Computed optimization of a nanobody against a D-alanyl carrier protein

The target is the D-alanyl carrier protein from Viridibacillus; the sequence used may be one domain of it. Carrier proteins of this family hold D-alanine for the modification of teichoic acids in Gram-positive bacteria. The binder is a nanobody of 115 residues. Structures and binding outcomes alike are computer predictions; none has been measured.

Target sequence: MEKQKVYELLAEVCQEDVVVEQPDIDLFEEGLLDSFGIITFLVEVEEKFGISVSITEFTREEWNTPNRIAEQLAERV

Starting design: QVQLQESGGGLVQPGGSLRLSCAASGSTISDYVLGWYRQPPGKQREWVATINSGGRTLYADSVKGRFAISRDNAKNTVYLQMNDLKPEDTAVYYCNALKGLALSWGQGTQVTVSS

Predicted structure:
């Protein structure tokens, strides 16, 4: 899994390029990713990468930055 | 803490329609992202549809064009209009409510599509 592809998808969902520019930015503290954005992202991840992630797996502690999200998805390839 | 209760399930013929309701209590739903999920017999729960506070909707490919999610904030209720039902739509249907990462689920209502 290329992390850059994950960053670009997150930037589309958040509608913010800072997600690509700063992959350690906290998406929740900065207000970049809301509840609907999370659902949108998980739907797009399954469509584009073939990875299925339940909403119950998505936690602030493990999924709060673009880099951490990419790492979580890489574990599921 | 929001509590959710589904209703409107039942037995319906293929090609038929049902409207599910999910009544919320304990909190108003106006700020929540609301969703419908289903658990087919012997399978894991799967996502069906989501609606945000502004009325934007998303649908699973398998239901797109057949199902419509809607919300009525004044009645504190979310709906799922299910048209052109198929045997593979047979499942227990659950609504949920998400605010931030706080997630609440309903108890479920059975939908059976059978000839």
């Amino acid at each position: 899994m290329e992390k850059q592809k994950v960053y670009e998808l997150l930037a589309e969902v958040c509608q913010e390029d800072v997600v690509v520019e700063q992959p350690d930015i906290d998406l929740f503290e900065e207000g970049l990713l809301d509840s609907f954005g999370i659902i949108t992202f998980l739907v797009e991840v399954e469509e584009k990468f073939g990875i299925s992630v339940s909403i119950t797996e998505f936690t602030r502690e493990e999924w709060n930055t673009p880099n951490r999200i990419a790492e979580q998805l890489a574990e599921r390839v | 803490q929001v509590q959710l209760q589904e209703s409107g399930g039942g037995l319906v013929q293929p090609g038929g329609s049902l409207r599910l309701s999910c009544a919320a209590s304990g909190s108003t739903i106006s700020d929540y992202v609301l969703g419908w999920y289903r658990q087919p017999p012997g399978k894991q729960r799967e996502w069906v549809a989501t609606i945000n506070s502004g009325g934007r909707t998303l649908y699973a490919d398998s239901v797109k064009g057949r199902f419509a999610i809607s919300r009525d904030n004044a009645k504190n209720t979310v709906y799922l209009q299910m048209n052109d039902l198929k045997p593979e739509d047979t499942a227990v249907y659950y609504c949920n409510a998400l605010k931030g990462l706080a997630l609440s689920w309903g108890q479920g209502t059975q939908v059976t599509v059978s000839s």

Numbering runs sequentially along each chain, so nanobody positions do not follow an antibody numbering scheme. In the predicted complex, the starting nanobody sits on a largely nonpolar patch of the target, formed by helix residues such as F36, I38, I39, V43 and I55 and bordered by the loop residues F58, T59 and R60. Target F36 is the center of the CDR2 contacts: binder T50, N52, R56 and L58 all touch it, and V33 of CDR1 reaches it together with target S35. From the framework, W47 covers target I39 and V43, while Y37 meets I55. In CDR3, L98 lies against S35 and I55, L101 reaches I38, T59 and R60, and the backbone of G100 hydrogen-bonds to S35. One blemish is binder D61, which lies near target E47, a residue of the same charge. This design is the first reference.

Trial 1. The replacements L98Y+L101F, both in CDR3, are made in the starting design. Predicted affinity rises sharply, and the pair is carried forward as the new reference. L98 touches target S35 and I55; Y98 keeps both and adds I38 and I39. L101 meets I38, T59 and R60, and F101 keeps these while gaining F28 and F58. A likely reason is that the larger aromatic side chains cover more of this nonpolar surface, though the trial does not separate their contributions.

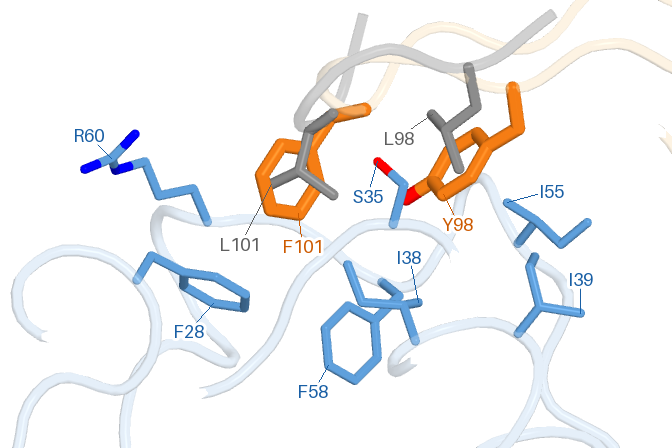
L98Y and L101F with target residues F28, S35, I38, I39, I55, F58 and R60; old side chains are gray, new ones orange and target residues blue. These views use one predicted model apiece and draw its polar contacts as dashes; a bond that most other predictions lack is treated as absent in the text.

Trial 2. F101Y+A102E is tested on the reference. The pair is predicted to be strongly deleterious, and the reference is kept. F101 is in contact with target F28, I38, F58, T59 and R60, whereas A102 has no lasting contact with the target. The model gives no reliable placement for either new side chain, so the loss cannot be traced to particular contacts. Both replacements add polarity beside a mostly nonpolar site, which may contribute.

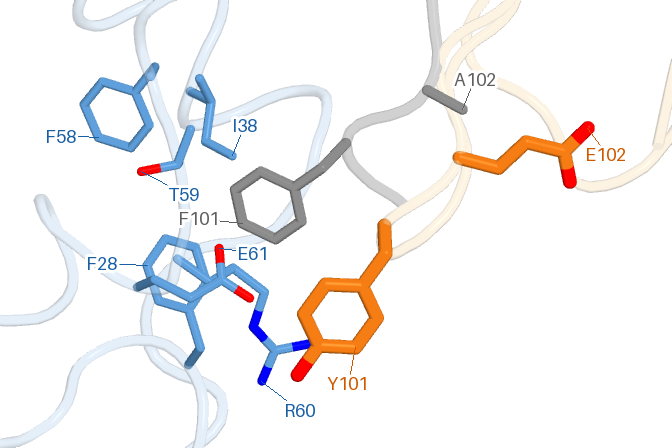
F101Y and A102E with target residues F28, I38, F58, T59, R60 and E61.

Trial 3. The next pair is Y98F+F101L, again within CDR3. Predicted affinity falls sharply, so neither replacement is retained. F98 touches the same four target residues as Y98: S35, I38, I39 and I55. At position 101 the change is greater, since L101 keeps only R60 of the five residues that F101 reaches. The smaller, non-aromatic leucine probably covers the site less well, but the loss of the tyrosine hydroxyl at position 98 could also matter.

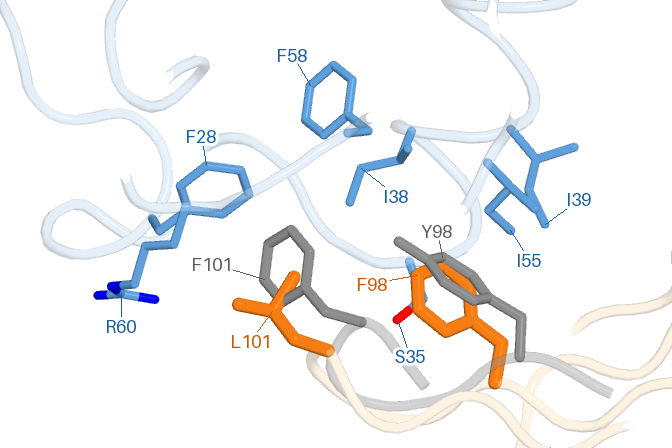
Y98F and F101L with target residues F28, S35, I38, I39, I55, F58 and R60.

Trial 4. R56P in CDR2 is combined with N96L at the start of CDR3. The combination is predicted to be deleterious, by a plain margin rather than a large one, and the reference stands. P56 still lies against target F36, as R56 does, and residue 96 only grazes I55 before and after. The listed contacts therefore do not explain the decline.

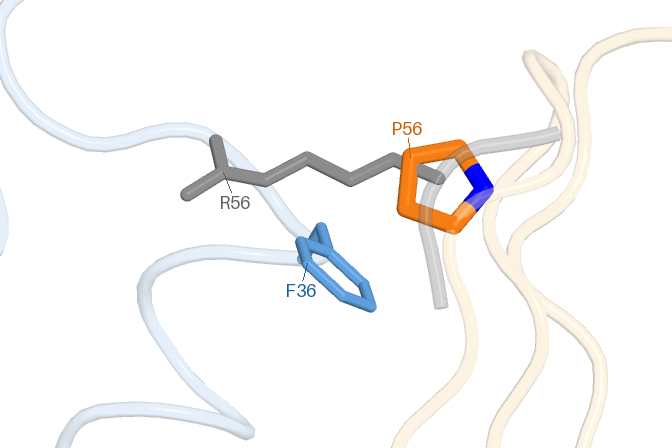
R56P with target residue F36.

Trial 5. L58N+F101E places one replacement in CDR2 and one in CDR3. Predicted affinity falls sharply, and both are dropped. In the reference, L58 covers target F36 and T40, while F101 occupies the site lined by F28, I38, F58, T59 and R60. Neither N58 nor E101 is placed dependably by the model. Exchanging two nonpolar side chains for a polar and a charged one plausibly costs favorable burial, although the trial cannot divide the loss between them.

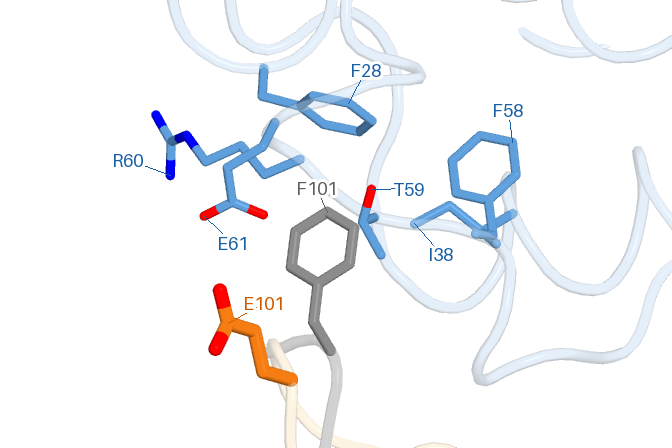
F101E, laid onto the earlier design's pose, with target residues F28, I38, F58, T59, R60 and E61.

Trial 6. L58V+Y98L is made on the same reference. It is predicted to be strongly deleterious and is not carried forward. L58 contacts target F36 and T40; Y98 contacts S35, I38, I39 and I55. The positions of V58 and L98 are both uncertain in the model. Each new side chain is nonpolar but smaller than the one it replaces, so reduced coverage is a reasonable inference, not an established cause.

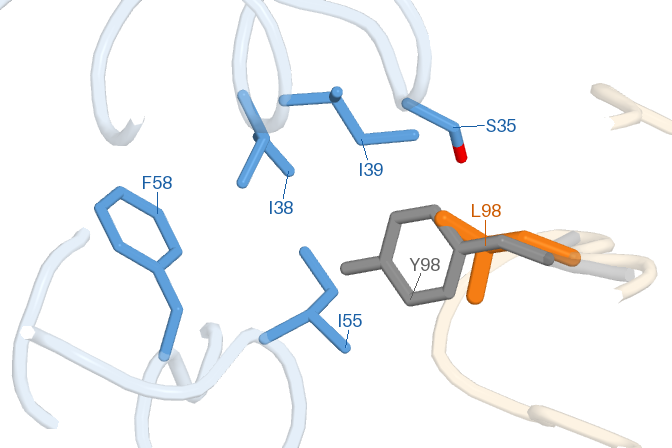
Y98L with target residues S35, I38, I39, I55 and F58.

Trial 7. T50K+K99R alters CDR2 and CDR3 together. Predicted affinity falls sharply, leaving the reference unchanged. T50 is a small side chain resting against target F36 and I39, while K99 makes only slight contact with S35. The model cannot settle either new residue. Because K99R preserves the positive charge, the long, charged lysine beside nonpolar F36 and I39 is the likelier problem, but this trial does not isolate it.

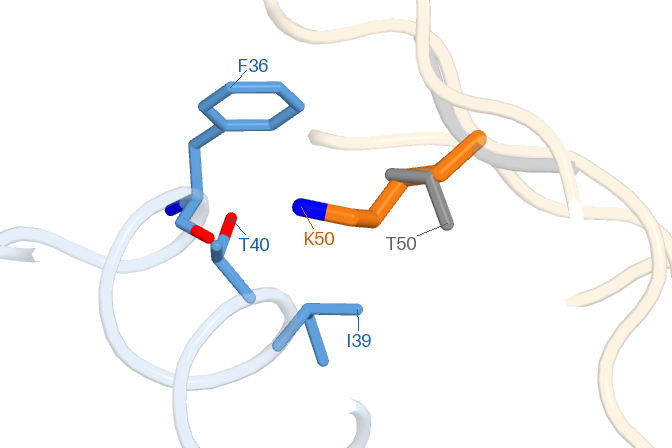
T50K, laid onto the earlier design's pose, with target residues F36, I39 and T40.

Trial 8. L58V+L103I is a pair of conservative nonpolar replacements. Even so, it is predicted to be strongly deleterious, and the reference remains in place. V58 holds target F36 but loses T40, which L58 also touches. I103 holds I55 but loses T56, which L103 also touches. The changes in size and shape may leave the surface less well covered, with one contact missing at each position.

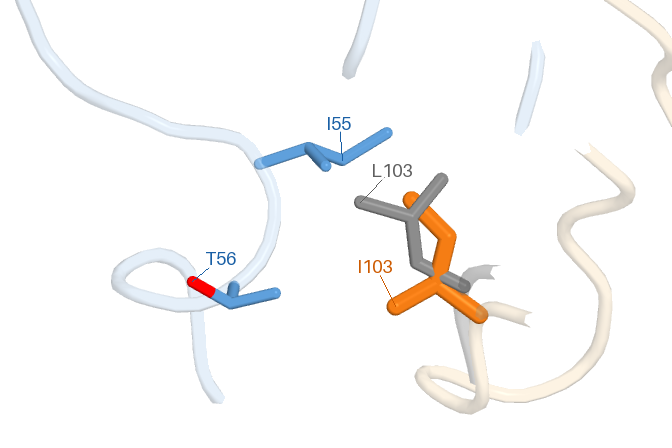
L103I with target residues I55 and T56.

Trial 9. R56K+K99Y is the next pair, with one residue in CDR2 and one in CDR3. Predicted affinity rises plainly, and the design carrying K56 and Y99 becomes the reference. K56 meets target F36 just as R56 does, and Y99 has the same marginal contact with S35 as K99. The contact record therefore offers no explanation for the gain, and it cannot be assigned to either replacement.

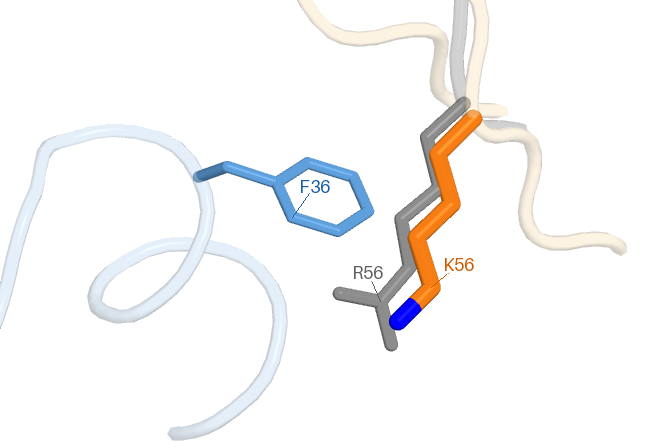
R56K with target residue F36.

Trial 10. T50Y+K56V changes two CDR2 positions in the new reference. The outcome is a sharp fall in predicted affinity, and neither replacement is kept. The whole pose shifts: Y50 touches target V43 instead of F36 and I39, and V56 has no lasting contact where K56 meets F36. Elsewhere, Y98 loses I38 and L103 loses I55. The bulk of tyrosine at position 50 may be hard to accommodate, but V56 changes at the same time.

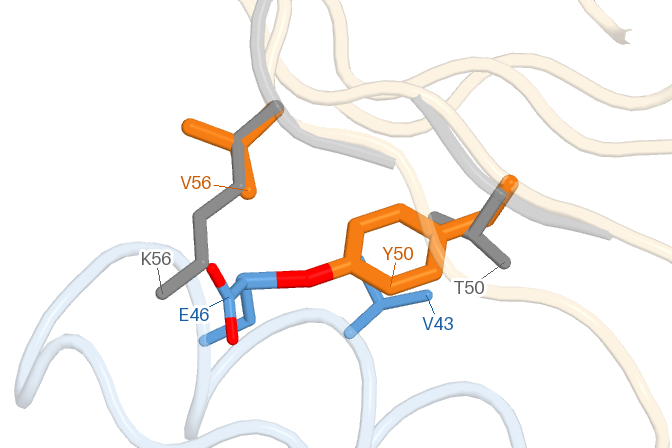
T50Y and K56V, with the old binder laid onto the new pose, and target residues V43 and E46.

Trial 11. F101R+L103Y is tested in CDR3. It is predicted to be strongly deleterious, and the reference is retained. The binder adopts a different pose, in which R101 leaves the F28, I38, F58, T59 and R60 site. Its side chain instead hydrogen-bonds to the backbone of target C14, touches C14 and Q15, and forms a salt bridge with E16. Y103 moves from I55 and T56 to F36. The new polar contacts evidently do not compensate in the prediction, perhaps because a charged arginine suits the original nonpolar site poorly.

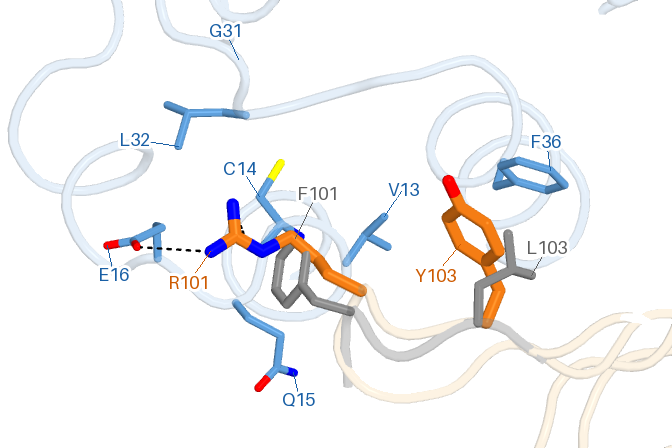
F101R and L103Y, with the old binder laid onto the new pose, and target residues V13, C14, Q15, E16, G31, L32 and F36.

Trial 12. K56I+G100D joins a CDR2 replacement to one in CDR3. Predicted affinity rises plainly, and both replacements enter the reference. I56 keeps the contact of K56 with target F36. At position 100, the backbone hydrogen bond to S35 is preserved, and the new aspartate side chain adds a salt bridge with R60. The pairing of opposite charges is a plausible source of the gain, though I56 may contribute too.

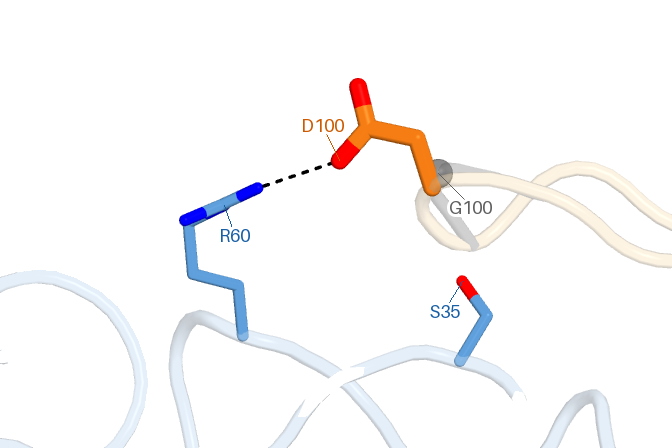
G100D with target residues S35 and R60.

Trial 13. N52L+F101Q is made on this updated reference. Predicted affinity falls sharply, and the pair is rejected. N52 lies against target F36, and F101 again spans F28, I38, F58, T59 and R60. Neither L52 nor Q101 receives a trustworthy position. Loss of the aromatic ring in favor of a polar side chain may well hurt at 101; the effect of N52L alone remains unknown.

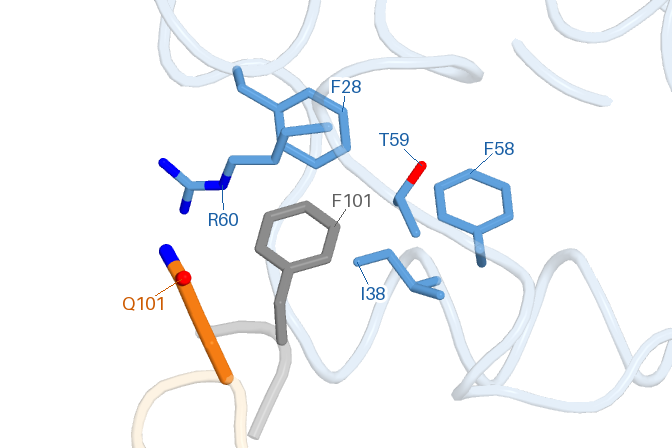
F101Q with target residues F28, I38, F58, T59 and R60.

Trial 14. Y98F+F101L, the pair from trial 3, is repeated on the present reference, which now carries I56, Y99 and D100. It is again predicted to be strongly deleterious, and the reference does not change. F98 retains all four target contacts of Y98. L101 this time keeps F28, I38 and R60 but loses F58 and T59. Y37 gains I55, while the backbone hydrogen bond from D100 to S35 disappears. Weaker coverage by the smaller leucine is again a plausible reason.

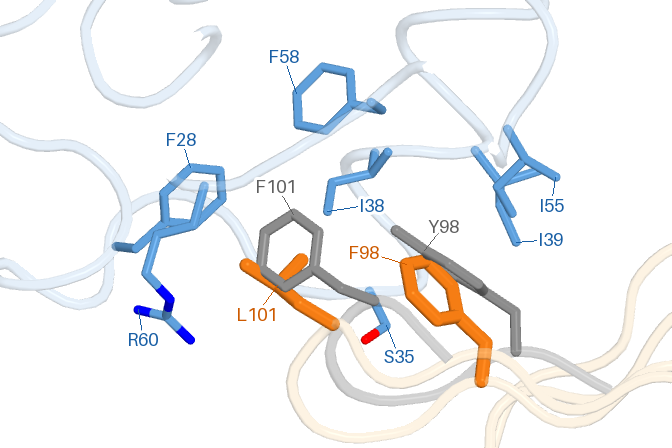
Y98F and F101L with target residues F28, S35, I38, I39, I55, F58 and R60.

Trial 15. D100N+F101Y replaces two neighbors in CDR3. Predicted affinity falls sharply, so D100 and F101 stay. The pose shifts, and N100 has neither the hydrogen bond to target S35 nor the salt bridge with R60. Y101 touches Q15 rather than the five residues met by F101, Y98 loses I39, and L103 loses I55. Asparagine carries no charge and so cannot replace the salt bridge, but the added hydroxyl at 101 may also disturb the fit.

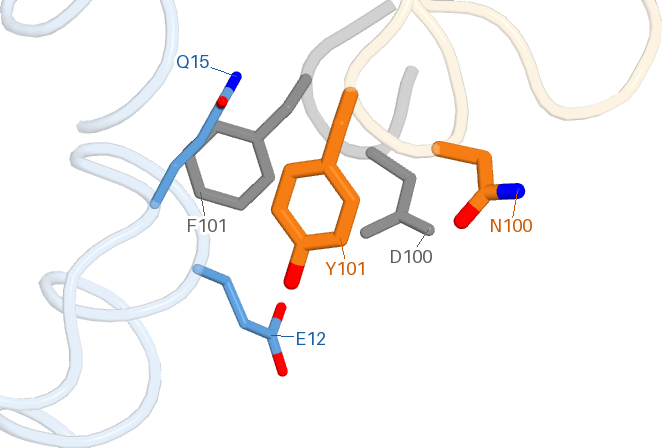
F101Y and D100N, with the old binder laid onto the new pose, and target residues E12 and Q15.

Trial 16. Y98F+L103N is tested on the same reference. The pair is predicted to be deleterious, plainly but not drastically, and is not adopted. F98 again matches the contacts of Y98. N103 keeps target I55 and gains T56, and W105 also comes to touch both residues. More contacts thus accompany a worse prediction. The polarity of asparagine beside nonpolar I55 may be a cost, yet the contacts alone do not account for the result.

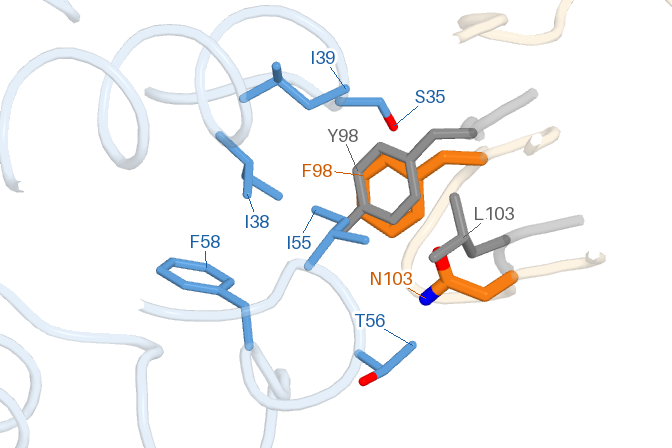
Y98F and L103N with target residues S35, I38, I39, I55, T56 and F58.

The best design overall is the one established in trial 12. It differs from the starting nanobody by R56I+L98Y+K99Y+G100D+L101F, and its predicted affinity is far higher than that of the start.

Final design: QVQLQESGGGLVQPGGSLRLSCAASGSTISDYVLGWYRQPPGKQREWVATINSGGITLYADSVKGRFAISRDNAKNTVYLQMNDLKPEDTAVYYCNAYYDFALSWGQGTQVTVSS

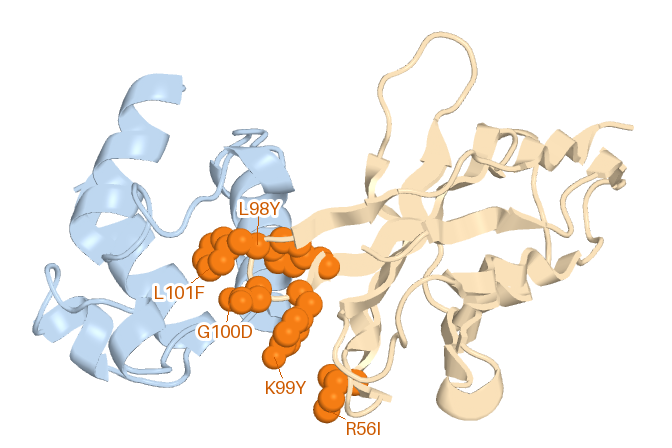
The whole final complex, with the target pale blue, the binder pale orange and the side chains that differ from the start shown as orange spheres.

What this target wants from a binder, according to these predictions, is a mainly nonpolar CDR3 surface with one well-placed negative charge. Position 101 carries much of the interface, and the predictions favor phenylalanine there, against target F28, I38, F58, T59 and R60. Leucine, tyrosine, glutamate, arginine and glutamine all accompany sharp losses, though always with a second replacement. Position 98 favors a large aromatic side chain over S35, I38, I39 and I55. Tyrosine is the best supported; phenylalanine keeps its contacts but appears only in losing pairs.

At position 100, aspartate is favored for its salt bridge with target R60, alongside the backbone hydrogen bond to S35. Position 103 favors leucine against I55, since isoleucine, tyrosine and asparagine all occur in losing pairs.

In CDR2, the predictions favor leucine at 58 and a small threonine at 50, both against target F36; valine or asparagine at 58, and lysine or tyrosine at 50, are best avoided. Position 56 is more permissive: arginine, lysine and isoleucine all touch F36, and isoleucine is in the best design. Tyrosine at 99 also belongs to that design, but its benefit is unexplained. Since nearly every verdict rests on paired replacements, testing them singly would be the most useful next step.